# Design review of a minibinder for a YchJ family protein

The target was the YchJ family protein from Catenovulum sediminis.

Target sequence: MENCPCCSGLKFKDCCADKISRKNPAQTPLELMRARYSAYAVKDIDFLVFSQDSRTHSGNIRQEIVDFANAVKFIKLEIHNHQHDNETQGHVNFSAYYASNGQIHRLTENSQFIFKDGEWFYLSGDTDFSTLKINRNETCPCGSGKKFKRCCANK

Starting binder sequence: KIRIKHHPSYAAVFLLAEFLELLEKDEKAKKIFFELLEYYNENGDSEVIIKKAKELKREYKKQ

In silico complex, binder last:
């Protein structure tokens, strides 16, 4: 692992690795959100199940997470707003960009987090989902520096 | 643009979004899709919606 998938600008080992291993658990909603994003990218399913509050677990949460993580390739995370609302609650508003079936998609969510038993947990979120219209000759939004037609359009 | 309120599962959101893209020209299937989306937004039951969306996706691809 070189750069952290969460787009913080830090190396994975200095950013999300210790949060995912819980050697140094996330201390803010933002840190947890970044760790969960990174866990999707590296496919640490155990951490993703653990860090979601059990009140919002589906009966098939593990398989649902596996299916989603395998279906998409995350390319960028943008943080729009975050707040530690009080000692036990917080929110993060973000956009995650991913490639699937030769298209770039954007997931924007206002996620709610709770603090309990000394750790932060993801609770739920309101999500917008859309497909980006990218001209073939535009620079690919993945950050490769290539034109879209020579990059994510082929995926 | 698809808006999902108070969801417990990204897998459900993803499948609903993909399914809508496949149904752009099929009004009957589109009606079923929006009924499923409304149910999910009111209830949050990802297991039922994921199973049903996968079934419809397979059936639609066979046409």
């Amino acid at each position: 692992m070189e750069n952290c998938p969460c787009c913080s600008g830090l190396k994975f080992k200095d950013c999300c690795a210790d949060k995912i291993s819980r050697k140094n658990p996330a201390q803010t909603p933002l840190e947890l959100m970044r760790a969960r994003y990174s866990a999707y990218a590296v496919k640490d399913i155990d951490f993703l199940v653990f860090s979601q509050d059990s009140r919002t677990h589906s009966g098939n949460i593990r398989q649902e997470i596996v299916d989603f993580a395998n279906a998409v390739k995350f390319i960028k995370l943008e943080i729009h707003n975050h707040q530690h609302d009080n000692e036990t609650q917080g929110h993060v508003n973000f956009s995650a960009y991913y490639a699937s079936n030769g298209q770039i998609h954007r997931l924007t969510e206002n996620s709610q987090f709770i603090f309990k038993d000394g750790e932060w947990f993801y609770l739920s979120g309101d999500t917008d989902f859309s497909t980006l219209k990218i001209n073939r000759n535009e620079t690919c939004p993945c950050g490769s520096g290539k034109k879209f037609k020579r990059c994510c359009a082929n995926k | 643009k698809i808006r999902i309120k108070h969801h417990p599962s990204y897998a459900a959101v993803f499948l609903l979004a993909e399914f809508l893209e496949l149904l752009e020209k099929d009004e009957k299937a589109k009606k079923i899709f929006f009924e499923l989306l409304e149910y999910y937004n009111e209830n949050g039951d990802s297991e039922v919606i994921i199973k049903k969306a996968k079934e419809l996706k397979r059936e639609y691809k066979k046409q």

All structures and binding effects described here were computed, and none was measured.

## The binder's N-terminal strand and the start of helix 1

The first mutant combined R3K, P8G and Y10M and was predicted to impair binding. In the starting binder, strand residue R3 formed a salt bridge with target D128, and the backbone of loop residue P8 hydrogen-bonded to target Q52. Y10, in helix 1, lay against target Y40, F68, L107 and E109 and hydrogen-bonded to E109. The mutant could not be placed reliably on the target, leaving the cause unresolved.

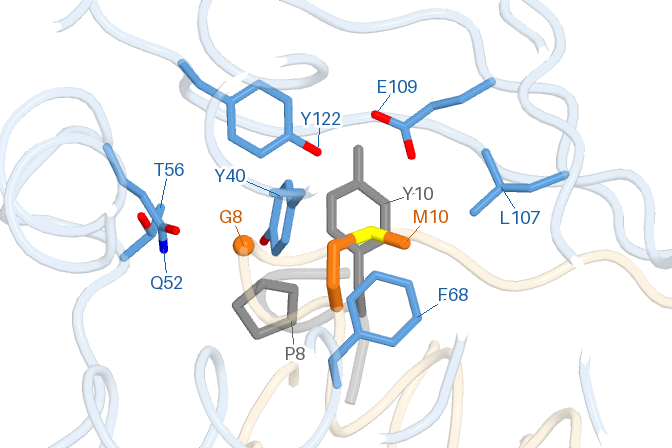
Y10M and P8G near target Q52, Y40, F68, L107 and E109, with old side chains gray, new ones orange and target residues blue. These views use one predicted model apiece and draw its polar contacts as dashes; the text counts only contacts that most of the models share.

K1S, I2L and A11Y together were predicted to be beneficial. In helix 1, A11 had touched only target E64, whereas tyrosine also covered D67 and F68. A broad ring filling space that alanine left open was a plausible, though not isolated, source of the gain. At the N-terminus, S1 kept contact with target S130 but lost D128, and L2 retained the backbone hydrogen bond to target F129. This mutant became the parent sequence.

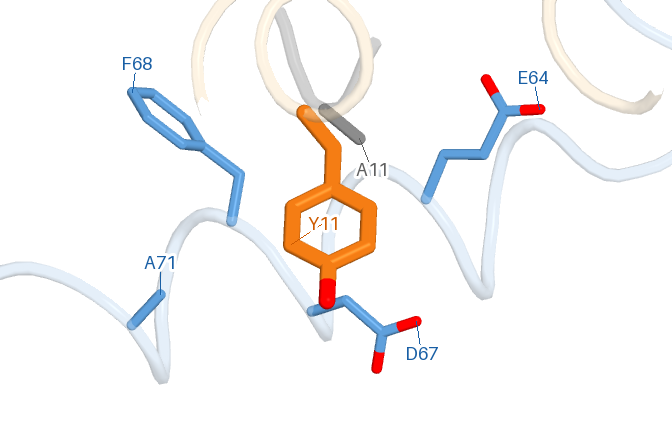
A11Y beside target E64, D67, F68 and A71.

The pair H6N and P8G was predicted to improve binding. At the end of the binder's strand, N6 kept the backbone pairing with target G125 and gave up a bond to D126. Its small amide, able to both donate and accept hydrogen bonds, engaged target E109 and Y122, while binder H7 lost its bonds to E109 and G125. The backbone of G8 bonded to target Q52, which P8 no longer did in the parent sequence, and binder Y10 gained packing against Y122. Glycine's flexibility may have helped this rearrangement. Both substitutions were carried forward.

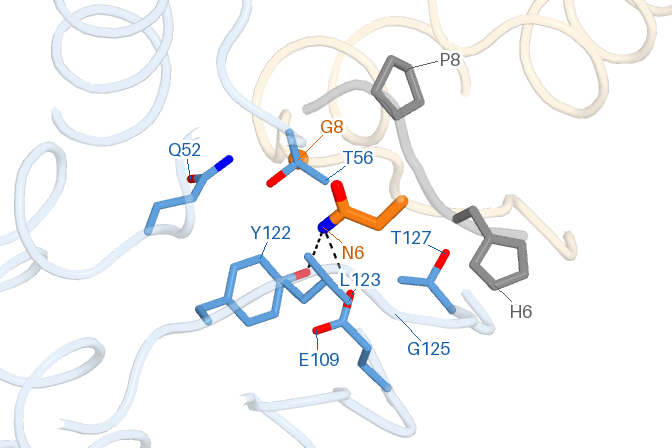
H6N and P8G with target Q52, E109, Y122 and G125.

## The loop beside target Q52

G8E with E18Q was predicted to be deleterious. E8 kept the backbone bond to target Q52 and added contact with T56, but neighbouring binder N6 lost its bonds to target E109 and Y122. In helix 1, Q18 only grazed target N101, to which E18 had hydrogen-bonded. Either loss could have explained the result.

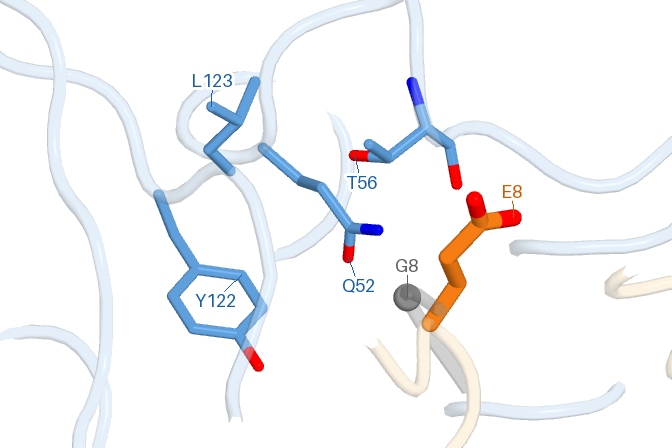
G8E near target Q52, T56 and Y122.

Combining G8A and Y11Q was predicted to impair binding severely. No dependable bound structure emerged for comparison. The mutant added a methyl group to the loop at target Q52 and removed the ring that had covered target E64, D67 and F68. Restricted loop geometry, lost packing or both may have been responsible.

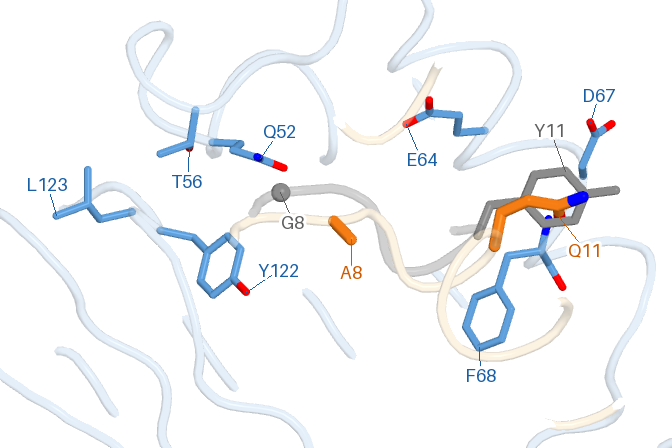
Y11Q and G8A with target Q52, E64, D67 and F68.

## The strand pairing along target G125 to F129

A mutant carrying I4M and K25N was predicted to be beneficial. M4 preserved the strand's backbone bond to target T127 and added packing against F129, whose ring suits a long, flexible, nonpolar side chain. Binder R3 also gained packing against target D128. Loop position 25 had no lasting target contact in either form, so M4 was the likelier contributor, although an indirect effect of N25 remained possible. Both entered the parent sequence.

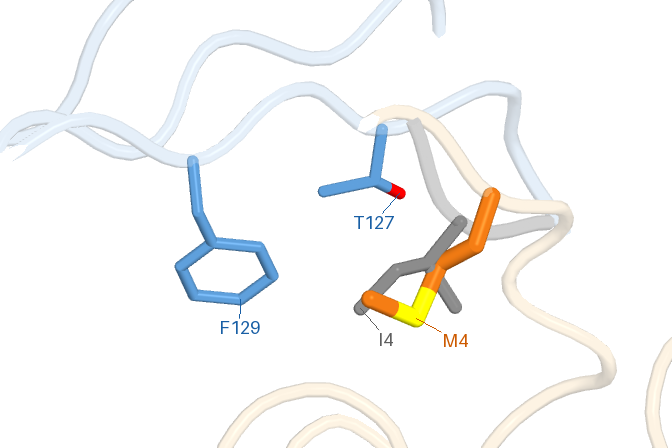
I4M beside target T127 and F129.

R3K with H7K was predicted to be neutral. K3 still rested on target D128 but lost the salt bridge, while binder K5 gained one with target D126, perhaps in compensation. Loop position 7 only brushed the target with either side chain. The parent sequence was retained.

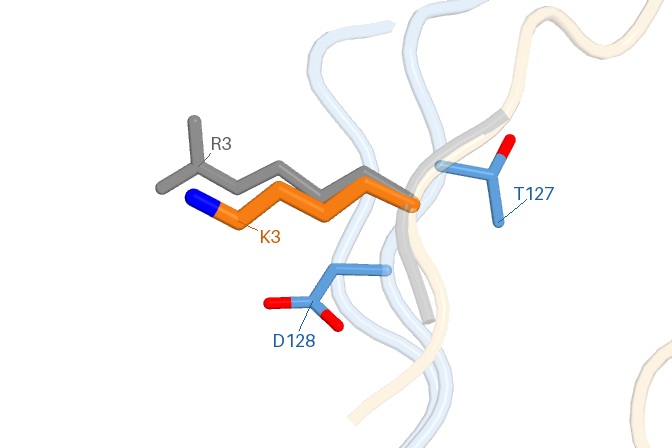
R3K next to target T127 and D128.

The strand substitutions L2Q and K5L were predicted to leave binding essentially unchanged and were not adopted. Q2 made a backbone hydrogen bond to target D128 in place of the one from L2 to F129. Position 5 skimmed the target around G125 both before and after. Neither side chain appeared to carry much of the interface.

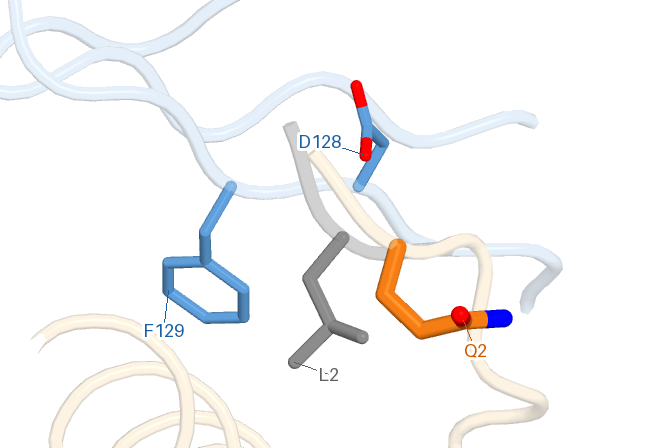
L2Q alongside target D128 and F129.

For R3K paired with K51R, the predicted effect was neutral. Here K3 kept both the packing and the salt bridge with target D128, suggesting that either positive residue suited this aspartate. Position 51, in helix 3, made no persistent target contact as lysine or arginine. The parent sequence stayed in place.

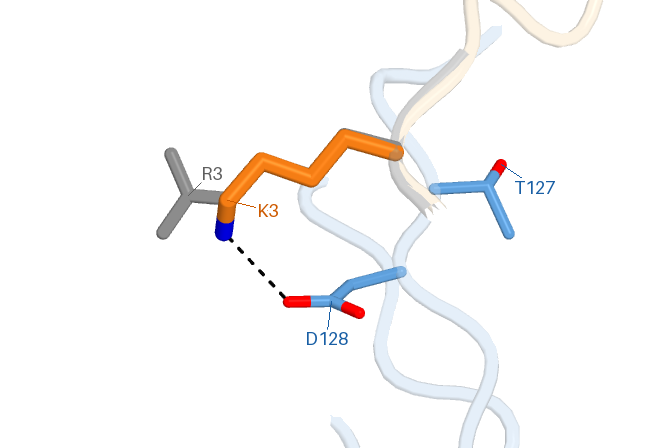
R3K with target D128 and the adjacent T127.

## Helix 1 between target F68 and F129

V13M together with Y60G was predicted to be strongly deleterious. In helix 1, M13 kept valine's contact with target F129 and also reached T127, while binder Y10 lost its hydrogen bond to target Y122. Binder position 60 had no stable target contact before or after. These modest shifts did not readily explain so large a penalty. Methionine may have crowded the site, or glycine, a poor helix former, may have destabilized helix 3.

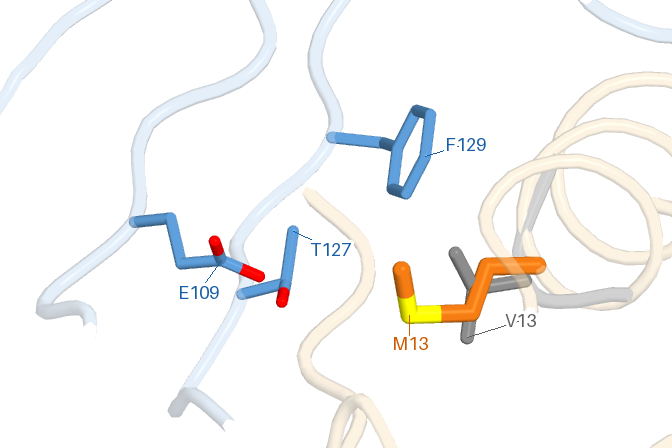
V13M near target E109, T127 and F129.

The triple mutant S1W, Y10K and E21S was predicted to impair binding greatly, and its position on the target could not be modelled with confidence. In the parent sequence, S1 hydrogen-bonded to target D128 and helix 1 residue E21 to target T131. Y10 sat among target Y40, F68, L107, E109 and Y122. Lysine might in principle have paired with E109, but exchanging a ring for a charge among mostly aromatic and nonpolar neighbours was probably costly. The shares of the three substitutions could not be separated.

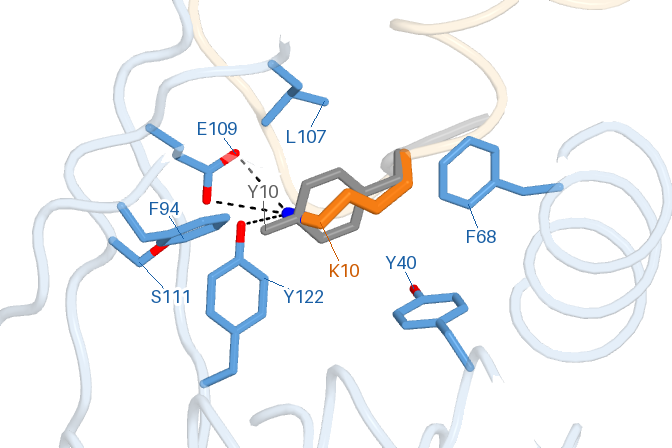
Y10K among target Y40, F68, L107, E109 and Y122.

R3K with Y10M was predicted to be deleterious. K3 maintained its contacts with target D128. M10 still touched target F68 and L107, but lost the packing with Y40, E109 and Y122 and the hydrogen bonds to the latter two. Since R3K had been tolerated in other mutants, the missing tyrosine was the probable cause.

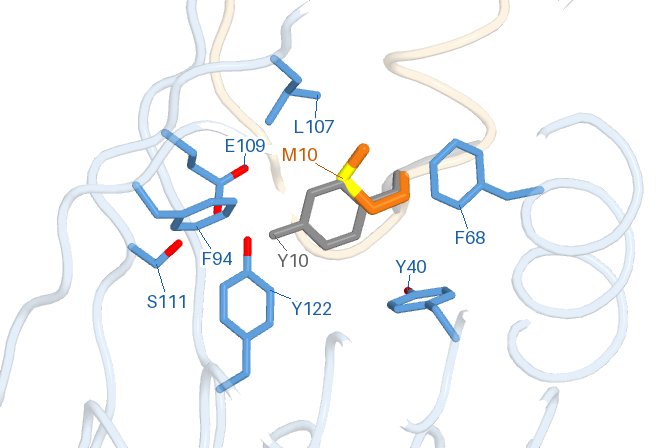
Y10M with target Y40, F68, L107, E109 and Y122.

R3K, H7K and Y10M in combination were predicted to impair binding. K3 touched target D128 without a salt bridge, and K7 remained marginal. M10 contacted target F68, L107, T127 and F129, but no longer Y40, E109 or Y122. Because R3K with H7K had been neutral on the same parent sequence, this comparison isolated Y10M as the harmful addition. Nonpolar packing by methionine apparently could not replace tyrosine's ring and hydroxyl.

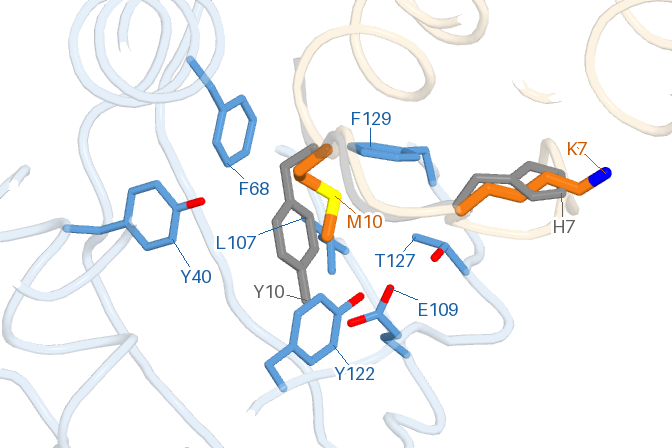
Y10M and H7K, shown with target F68, L107, E109, T127 and F129.

## Helix 1 near target N101 and the flanking contacts

The predicted effect of K5M with E18H was deleterious. M5 settled against target G125, and binder R3 gained a salt bridge with target D126. H18, however, made only glancing contact with target N101, losing the hydrogen bond made by E18. This echoed the E18Q mutant and suggested that the carboxylate suited the asparagine amide, though neither substitution was tested alone.

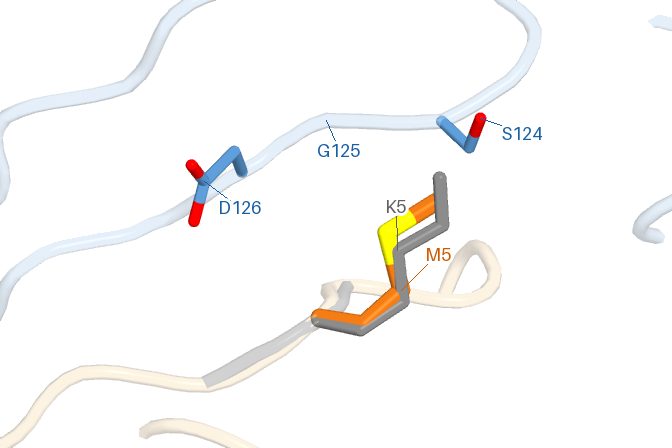
K5M beside target S124, G125 and D126.

Y10F, A17F and I50R together were predicted to be highly deleterious. F10 kept most of tyrosine's packing, but lost target Y40 and, lacking a hydroxyl, the bonds to E109 and Y122. Further along helix 1, F17 extended alanine's contact with target F129 to H105 and S130, possibly crowding that region. In helix 3, R50 gave up isoleucine's packing on target E64 and scarcely reached N60, so its charge found no salt bridge. Any of the three could have contributed.

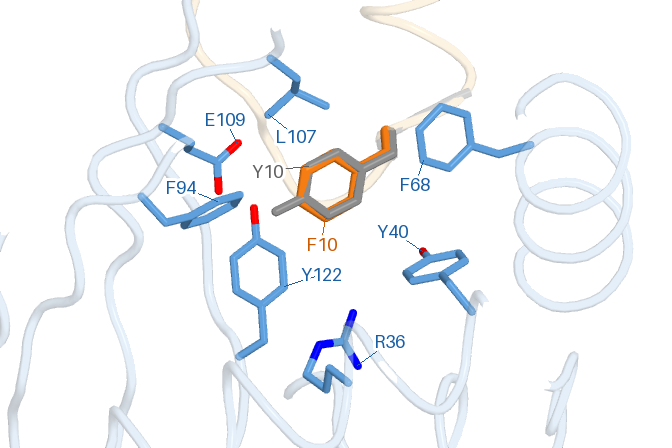
Y10F surrounded by target Y40, F68, L107, E109 and Y122.

F14L with E18R was predicted to impair binding. F14, in helix 1, had spanned target F68, A71, V72 and Y98. The smaller leucine lost A71 and V72 and picked up F129, from which binder M4 and V13 disengaged. R18 traded the bond to target N101 for bonds to S100 and the backbone of A71. These new polar contacts apparently did not make up for what was lost.

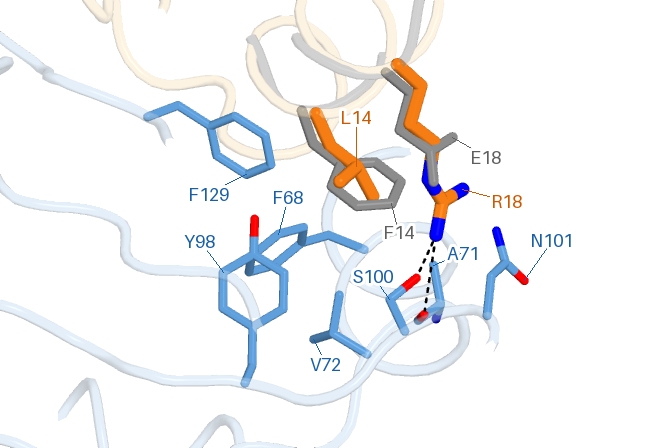
F14L and E18R near target F68, A71, V72, Y98, S100 and N101.

Pairing F14Y with S46Y was predicted to impair binding sharply. Y14 kept target F68, A71 and V72 and hydrogen-bonded to S100, but lost Y98, and binder M4 again left target F129. In helix 3, Y46 rested on target S58 and forfeited serine's hydrogen bond to E64. Either a hydroxyl on the ring at position 14 or extra bulk at position 46 could have disturbed the fit.

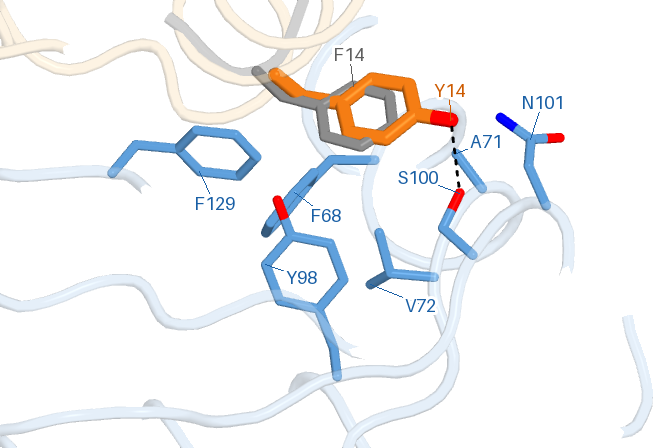
F14Y with target F68, A71, V72, Y98 and S100.

## The complete interface

The best design was the parent sequence established by I4M and K25N, which also carried K1S, I2L, H6N, P8G and A11Y. It was predicted to bind far better than the starting binder, and its interface was modelled with confidence.

Final binder sequence: SLRMKNHGSYYAVFLLAEFLELLENDEKAKKIFFELLEYYNENGDSEVIIKKAKELKREYKKQ

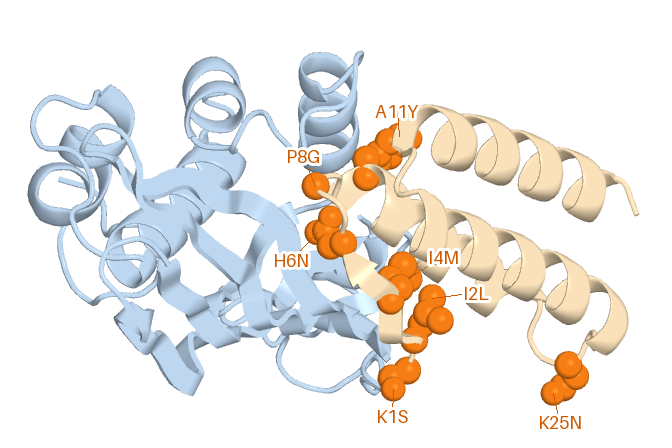
The whole final complex, with the target pale blue, the binder pale orange and side chains that differ from the start as orange spheres.

The predictions favored a binder strand paired through its backbone with target G125, T127 and F129. Its preferred side chains were arginine or lysine at position 3 for target D128, flexible nonpolar methionine at 4 for F129, and asparagine at 6 for E109 and Y122, followed by glycine in the loop at 8. Binder positions 2, 5 and 7 appeared more permissive.

In helix 1, the best-supported preference was for tyrosine at position 10, with its ring against target Y40, F68 and L107 and hydrogen bonds to E109 and Y122. The models also favored tyrosine at 11 over target E64, D67 and F68, phenylalanine at 14 against A71, V72 and Y98, and glutamate at 18 for N101. Compact binder residues V13 and A17 met target F129, while S9, S46 and I50 surrounded target E64.

The predictions argued against replacing Y10. More tentatively, since these substitutions came in combinations, they disfavored a side chain at position 8, replacement of Y11, F14 or E18, added bulk at 13, 17 or 46, arginine at 50, and glycine within helix 3.